Editing an antibody Fv against a Pseudomonas LuxR-family regulator

The target is a LuxR-family transcriptional regulator from Pseudomonas, or one domain of it: MSGKPLTPTELEILRWASEGKTVWEISQIRATSEATVKFHLRNIYGKLDVTNRVQAMNEASRQGLC

The starting Fv, numbered sequentially along each chain, with H: and L: distinguishing its heavy and light residues from the target's: VH: EVQLLESGGGLVQPGGSLRLSCAASGFTISNNFMSWVRQAPGKGLELVSDIESESDGGATYYSDSVKDRFTISRDDSKNTLYLQMNSLRAEDTAVYYCTVERHTYNEYWGQGTLVTVSS VL: DIQLTQSPSSLSASVGDRVTITCRASQSNTYGGDDYVHWYQQKPGKAPKLLIYRESKLQSGVPSRFSGSGSGTDFTLTISSLQPEDFATYYCQHASKSSRTFGGGTKVEIK

Computed backbone of the complex, before any changes:
Amino acid sequence: MSGKPLTPTELEILRWASEGKTVWEISQIRATSEATVKFHLRNIYGKLDVTNRVQAMNEASRQGLC
Amino acid sequence: EVQLLESGGGLVQPGGSLRLSCAASGFTISNNFMSWVRQAPGKGLELVSDIESESDGGATYYSDSVKDRFTISRDDSKNTLYLQMNSLRAEDTAVYYCTVERHTYNEYWGQGTLVTVSS
Amino acid sequence: DIQLTQSPSSLSASVGDRVTITCRASQSNTYGGDDYVHWYQQKPGKAPKLLIYRESKLQSGVPSRFSGSGSGTDFTLTISSLQPEDFATYYCQHASKSSRTFGGGTKVEIK
Repeated sequence: MSGKPLTPTELEILRWASEGKTVWEISQIRATSEATVKFHLRNIYGKLDVTNRVQAMNEASRQGLC
Repeated sequence: EVQLLESGGGLVQPGGSLRLSCAASGFTISNNFMSWVRQAPGKGLELVSDIESESDGGATYYSDSVKDRFTISRDDSKNTLYLQMNSLRAEDTAVYYCTVERHTYNEYWGQGTLVTVSS
Repeated sequence: DIQLTQSPSSLSASVGDRVTITCRASQSNTYGGDDYVHWYQQKPGKAPKLLIYRESKLQSGVPSRFSGSGSGTDFTLTISSLQPEDFATYYCQHASKSSRTFGGGTKVEIK
């Protein structure tokens, strides 16, 4: 399995995204900007070797992360 | 085989407009973030714009040098990326590359289309 | 905004030489533990080609003589034994929260 493991922050964001939270909602929960949340999502996609949010949620489920 | 083919470049006067197209083949752009990167003659690379996949919300980004003048768009049904360029300036002269963005890096590149903004 | 400084801006080297190109970012990208520095090769008249992504990962089809390393603000691309086909300009790229920035490029000429 290639790629580094998700950080605690990345895992938290992935879990909120898997619960259907929008980028805006996640940014409010984390008290940060939408740009920061989007950057974390792009990092998550790279670590999971996927290209978008739907694929990320599917891959997270397959790996038991969410 | 992944291919990206840009078209629509050419010579235009300052203040003019051009629309660039990028036809993709060998994959579907609908699942991908897409970008435009440009290179002025003899100069380095500059990110112009990117656009998210639909499932990520389709949000767009523009560099400050082109914001409010350029518009990135995609037509996933035609597997085509676009760049509408308005109010062109001499400093917009460059080769424009269509790229597939993979999580902060540009994995696949087209061969580019030249835009020349000159009187 | 992150400023990237590549050095050297150009170099000449012989076939077989070890070549090192550096890229320095004005600030670190420490979120997530990964460094988001990427390297591209561009031959005259051609589009850039991805060589190394996420600091050290080799893109498919790239010869193993290319390697990337570094962390924090300092990153390097190494060509362990320069070949005639490695004549090109090399660019680093750093990704941050709000921007992606390319370095100014390093032109490698074969003697």

All structures and outcomes here are inferred from computational predictions, not measured.

Problem. What does H:Asp56→Leu, in CDR-H2, do to the starting design, our first reference?

Solution. It is predicted to impair binding. H:Asp56 lies against Tyr45 and Arg53, hydrogen bonding to the tyrosine and to the arginine's backbone. The variant cannot be placed reliably, but a leucine side chain can make neither bond, which probably explains the loss.

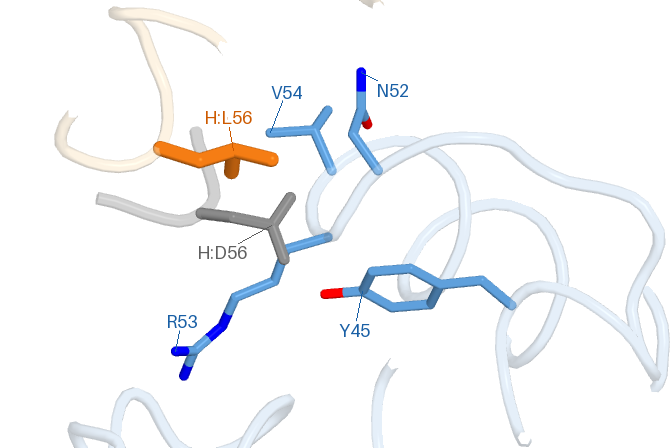
H:Asp56→Leu overlaid on the earlier pose, with the old side chain gray, the new one orange, and target Tyr45, Asn52, Arg53 and Val54 blue. The close-ups each come from a single predicted structure, whose polar contacts are dashed; the text counts only contacts that most of the models share.

Problem. How does H:Ser53→Asn + L:Asp34→Glu, in CDR-H2 and CDR-L1, fare?

Solution. Computed binding goes down. In the reference, H:Ser53 only grazes Asn52, while L:Asp34 forms a salt bridge with Lys4. Both replacements are larger and might fit poorly, but the variant's pose is uncertain and neither edit can be singled out.

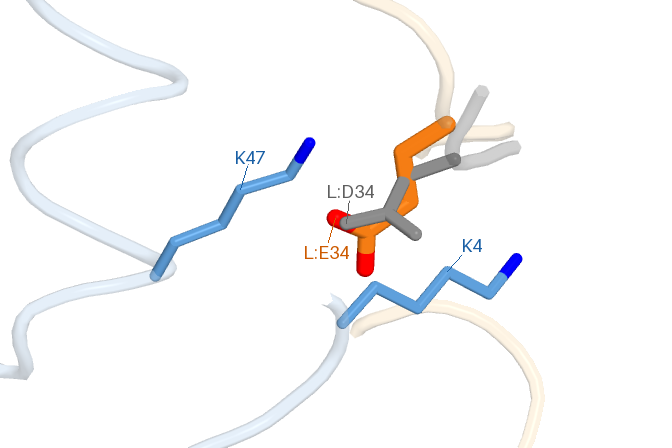
L:Asp34→Glu with target Lys4 and Lys47.

Problem. What follows from H:Asn31→Asp in CDR-H1?

Solution. The variant is predicted to bind better and becomes the reference. Either residue uses its backbone to hydrogen bond with Thr51 and Asn52. Elsewhere, H:His103 moves a hydrogen bond from the backbone of Val50 to that of Gly46. These contacts do not clearly explain the gain, though a negative charge of similar shape may suit a site rich in lysine and arginine.

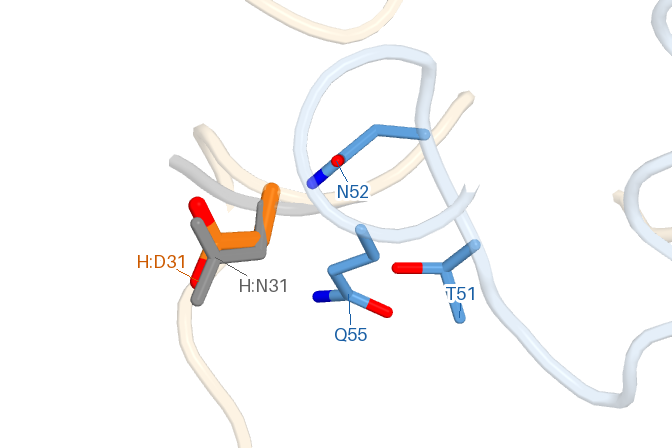
H:Asn31→Asp with target Thr51, Asn52 and Gln55.

Problem. And what of an aspartate in CDR-H2, through H:Ser55→Asp?

Solution. This step is computed to be strongly unfavorable. H:Ser55 rests on Val54 and hydrogen bonds to Asn52 and to the backbones of Arg53 and Val54. No dependable pose emerges for the variant; perhaps a larger, charged group disturbs that network with nothing in this design to compensate.

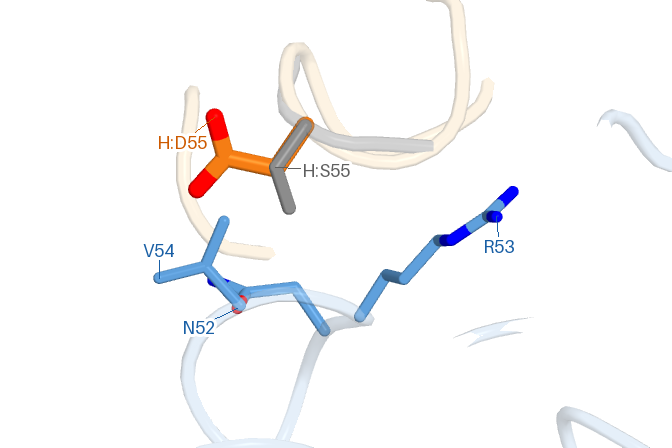
H:Ser55→Asp with target Asn52, Arg53 and Val54.

Problem. What happens with L:Tyr31→Ile in CDR-L1?

Solution. Computed binding drops sharply. The tyrosine sits against Phe39 in the reference, whereas the variant has no trustworthy placement. Isoleucine is hydrophobic, but its branched shape may be a poor substitute for one aromatic ring meeting another.

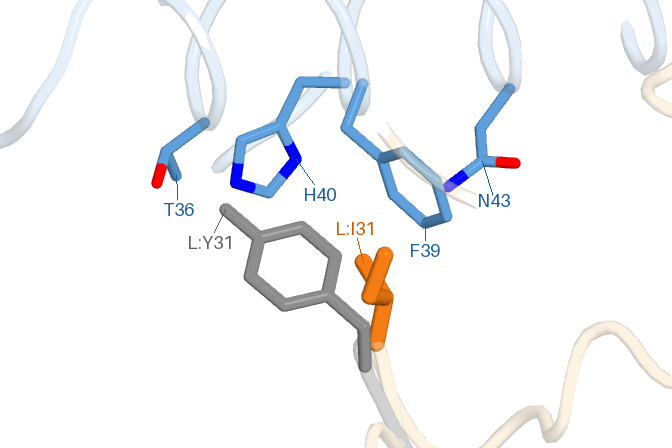
L:Tyr31→Ile overlaid on the earlier pose, with target Thr36, Phe39, His40 and Asn43.

Problem. What do you expect from H:Ser53→Thr + H:Glu101→Asp, in CDR-H2 and CDR-H3?

Solution. The design is predicted to bind worse. H:Thr53 meets Asn52 more fully than serine does, but H:Asp101 loses the glutamate's salt bridge to Arg42, which pairs with H:Asp50 instead. H:Ser55 also loses its bonds to the target backbone, and H:His103 changes partners. Aspartate may be too short to reach Arg42, although this step cannot separate the edits.

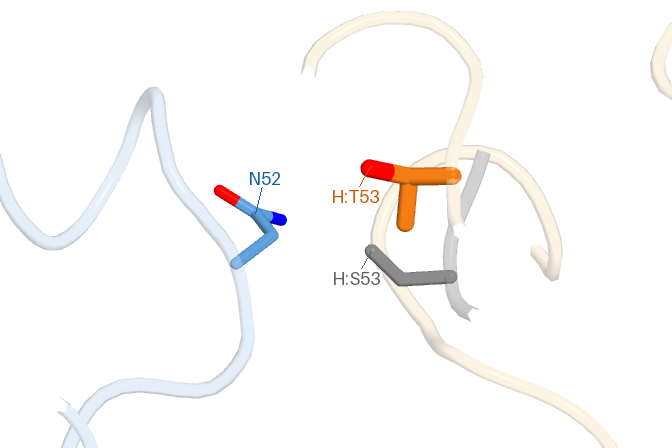
H:Ser53→Thr with target Asn52.

Problem. Back in CDR-H1, how does H:Asp31→Tyr compare with the reference?

Solution. It is predicted to be very harmful, so aspartate stays. Without a reliable pose, we cannot tell whether the residue's backbone still bonds to Thr51 and Asn52. Since asparagine and aspartate both allow those bonds, the ring's bulk is a plausible cause, along with the lost charge.

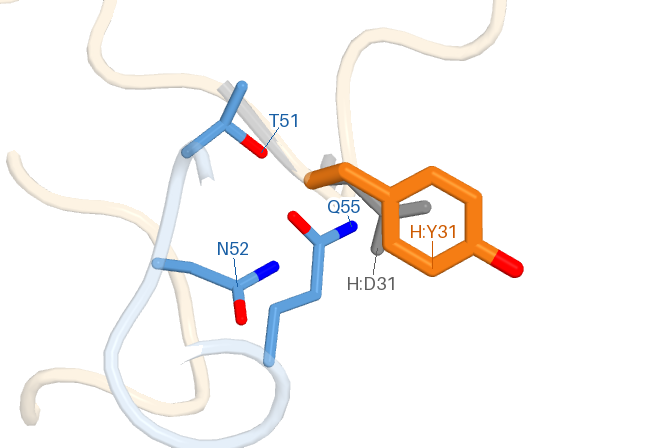
H:Asp31→Tyr with target Thr51, Asn52 and Gln55.

Problem. What does reversing a charge in CDR-L3, with L:Lys97→Asp, do?

Solution. Computed binding goes up, and the edit joins the reference. The lysine lies against Thr36 and Phe39. Aspartate keeps both contacts, touches Ala35 and adds a hydrogen bond to Thr36. A short hydrogen-bond acceptor seems to suit this stretch of helix better than a long, positive side chain.

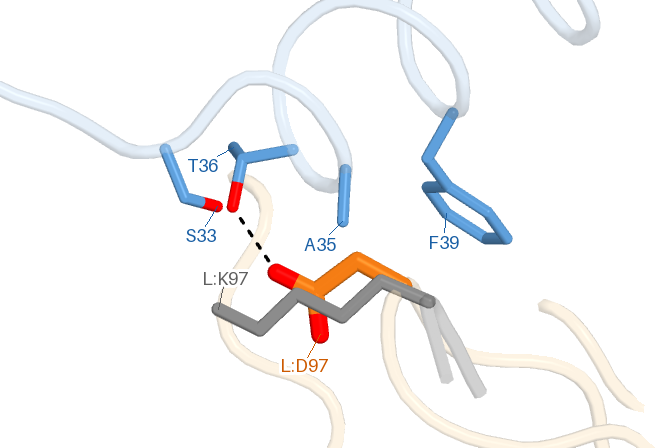
L:Lys97→Asp with target Ser33, Ala35, Thr36 and Phe39.

Problem. How does H:Ser55→Asp + L:Gly32→Asp, in CDR-H2 and CDR-L1, turn out?

Solution. The pair is predicted to improve binding, and both edits are carried forward. H:Asp55 still touches Val54 but lacks the serine's hydrogen bonds. Where glycine only brushes Tyr31's neighboring target surface at Thr7, L:Asp32 settles against that threonine, forms salt bridges with Lys4 and Lys47, and bonds to Lys4 through its backbone, despite the like charge of nearby Glu10. L:Tyr31 gains hydrogen bonds to Glu10 and His40.

Recall that H:Ser55→Asp alone is computed to be strongly unfavorable. The new light-chain contacts may outweigh its cost, but the reference has also acquired L:Asp97 since then, so the credit remains unassigned.

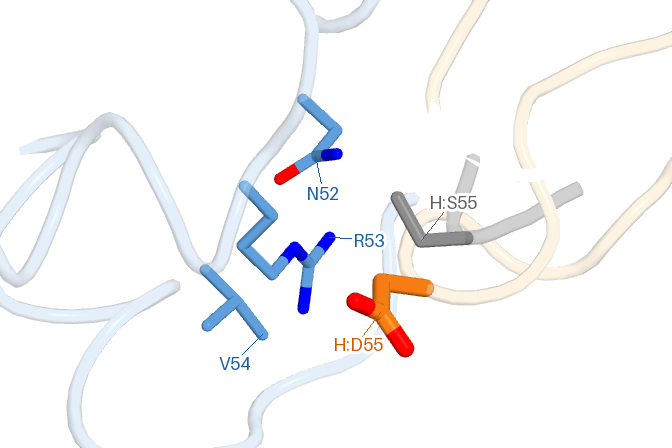
H:Ser55→Asp with target Asn52, Arg53 and Val54.

Problem. What comes of H:Glu52→Asp + H:Tyr105→Arg, in CDR-H2 and CDR-H3?

Solution. This variant is predicted to bind far worse, and its placement is unclear. In the reference, H:Glu52 forms a salt bridge with Lys38, while H:Tyr105 has no consistent target contact. Shortening the acid could break the bridge, and arginine could disturb its loop or repel this basic site. Either or both may matter.

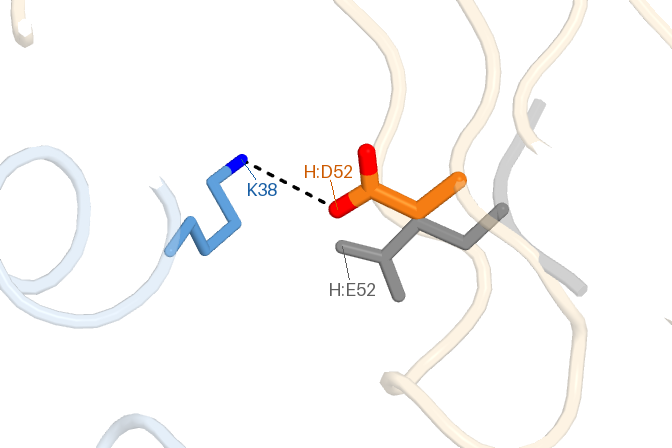
H:Glu52→Asp with target Lys38.

Problem. Suppose CDR-L1 gains a ring through L:Gly33→Tyr. What then?

Solution. Computed binding falls steeply. The glycine makes no lasting contact, whereas tyrosine lies on Phe39 and His40, and salt bridges appear from H:Arg102 to Asp49 and from L:Asp34 to Lys47. However, L:Tyr31 loses its hydrogen bonds to Glu10 and His40. That trade hardly explains so large a fall; the loop may need glycine's flexibility.

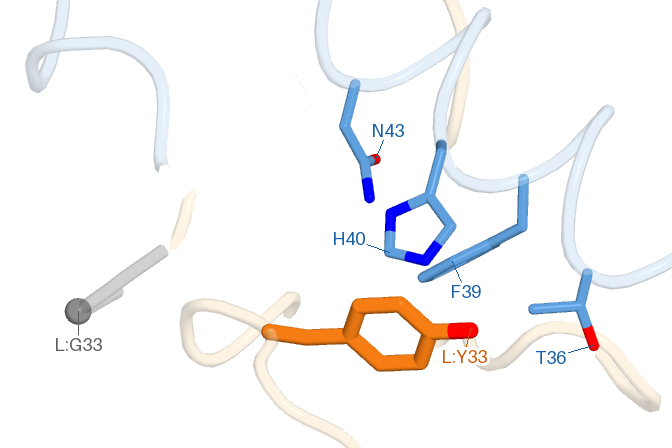
L:Gly33→Tyr with the earlier binder overlaid on the new pose, beside target Thr36, Phe39, His40 and Asn43.

Problem. What is the effect of H:Glu101→Gln in CDR-H3?

Solution. The edit is computed to be unfavorable. Glutamine still reaches Arg42, but a neutral hydrogen bond replaces the salt bridge, and L:Tyr31 again loses its bonds to Glu10 and His40. Together with the earlier aspartate variant, this suggests that the position needs both length and charge.

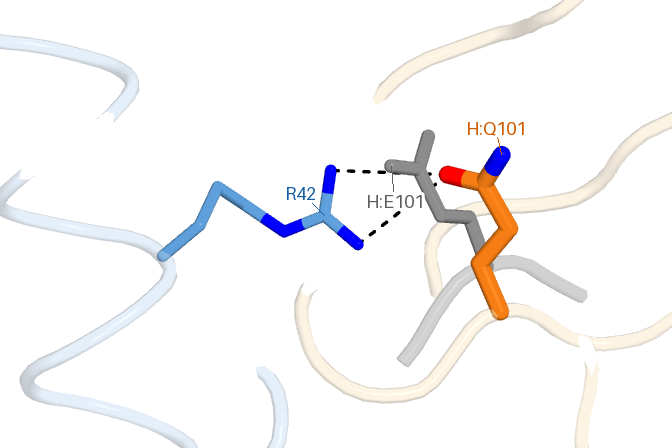
H:Glu101→Gln with target Arg42.

Problem. Further along CDR-H3, what does H:His103→Gly do?

Solution. It is predicted to be helpful, giving a new reference. The histidine rests on Gly46; glycine instead hydrogen bonds to Arg42 through its backbone. H:Arg102 gains a salt bridge to Asp49, and L:Asp32 gains hydrogen bonds to Thr7 and the backbone of Thr9. Removing the side chain may let the loop settle more comfortably. L:Tyr31 loses its bonds to Glu10 and His40 here too, so they appear dispensable.

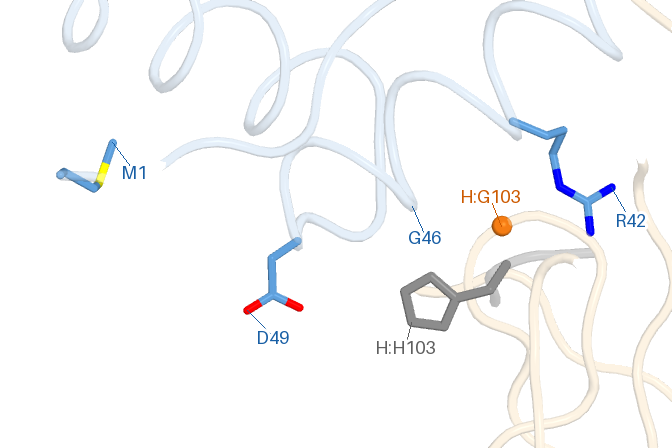
H:His103→Gly with target Met1, Arg42, Gly46 and Asp49.

Problem. How does the design respond to L:Ala95→Ser in CDR-L3?

Solution. It is predicted to bind much worse. The alanine scarcely reaches Phe39, and the variant yields no convincing pose, so the contacts leave this unexplained. A hydroxyl may be unwelcome in the packing that supports the loop.

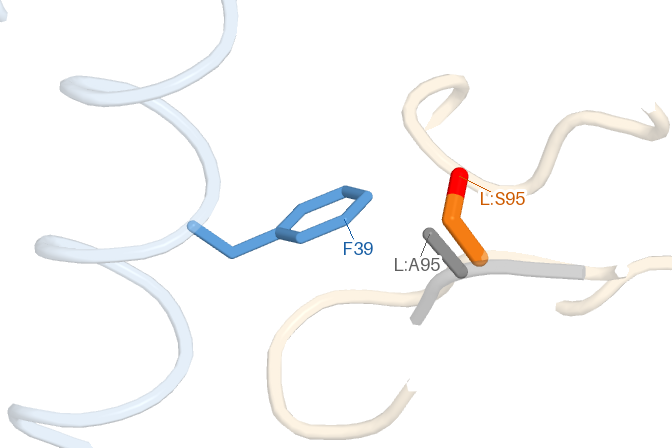
L:Ala95→Ser overlaid on the earlier pose, with target Phe39.

Problem. What about L:Arg54→Tyr in CDR-L2?

Solution. Computed binding is about the same, and the reference keeps arginine. Arginine lies against Lys47, while tyrosine contacts Gly46 and hydrogen bonds to Asn43. Among other shifts, H:Thr104 bonds to Asn43 and L:Glu55 pairs with Lys4, but L:Tyr36 loses a hydrogen bond to Glu10. The gains and losses appear to balance.

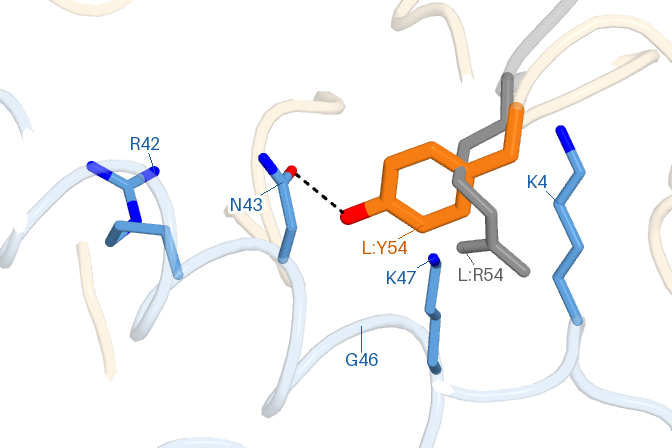
L:Arg54→Tyr with target Lys4, Arg42, Asn43, Gly46 and Lys47.

Problem. Where does H:Arg102→Met, in CDR-H3, lead?

Solution. It is predicted to impair binding severely and is set aside. The arginine rests on Gly46 and forms a salt bridge with Asp49. The variant's pose is uncertain, but methionine offers length without charge, so losing that bridge is a likely cause.

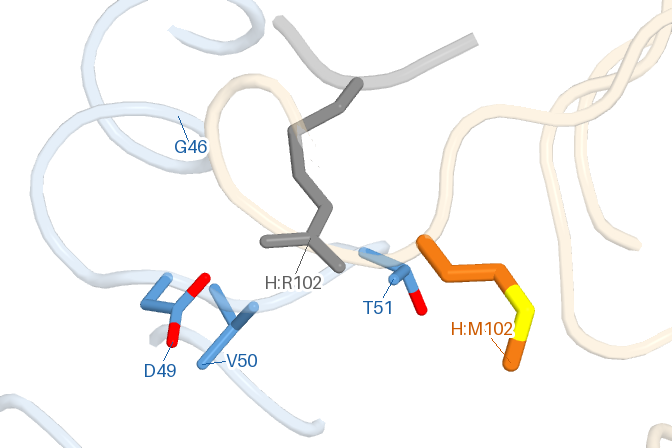
H:Arg102→Met overlaid on the earlier pose, with target Gly46, Asp49, Val50 and Thr51.

The best design carries H:Asn31→Asp + H:Ser55→Asp + H:His103→Gly + L:Gly32→Asp + L:Lys97→Asp. It has a confidently modelled interface and is predicted to bind far better than the start: VH: EVQLLESGGGLVQPGGSLRLSCAASGFTISDNFMSWVRQAPGKGLELVSDIESEDDGGATYYSDSVKDRFTISRDDSKNTLYLQMNSLRAEDTAVYYCTVERGTYNEYWGQGTLVTVSS VL: DIQLTQSPSSLSASVGDRVTITCRASQSNTYDGDDYVHWYQQKPGKAPKLLIYRESKLQSGVPSRFSGSGSGTDFTLTISSLQPEDFATYYCQHASDSSRTFGGGTKVEIK

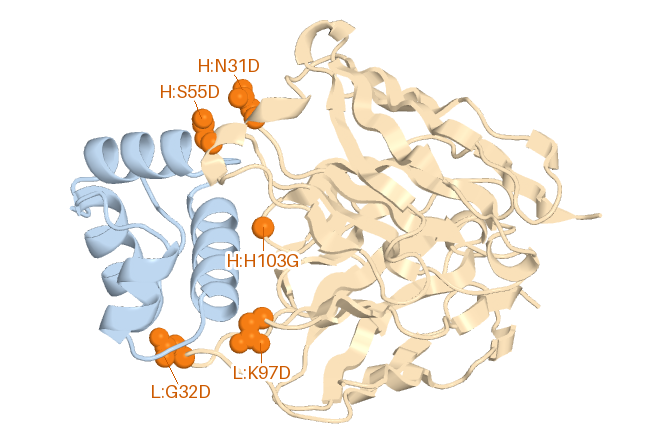
The final complex, with the target pale blue, the binder pale orange and the side chains that differ from the start as orange spheres.

What, then, does this target want from a binder? The predictions favor well-placed acids: H:Glu101 at Arg42, H:Glu52 at Lys38, H:Asp56 at Tyr45 and the Arg53 backbone, and L:Asp97 at Thr36. They also favor compact H:Asp31 beside Thr51 and Asn52. L:Asp32, which ends up bonded to Thr7 and Thr9, and H:Asp55, beside Asn52 and Val54, are supported only as a pair. Where the target presents Asp49, they favor the positive H:Arg102, followed by H:Gly103 with its backbone bond to Arg42.

Aromatic rings supply much of the modelled packing, with H:Phe33 on Arg42 and Tyr45, and L:Tyr31 and L:Tyr36 around Phe39. The predictions argue against swapping H:Asp56 or H:Arg102 for hydrophobic residues, neutralizing H:Glu101, removing the ring of L:Tyr31, or enlarging H:Asp31, L:Gly33 or L:Ala95. Less directly, they also argue against shortening the glutamates that reach Lys38 and Arg42.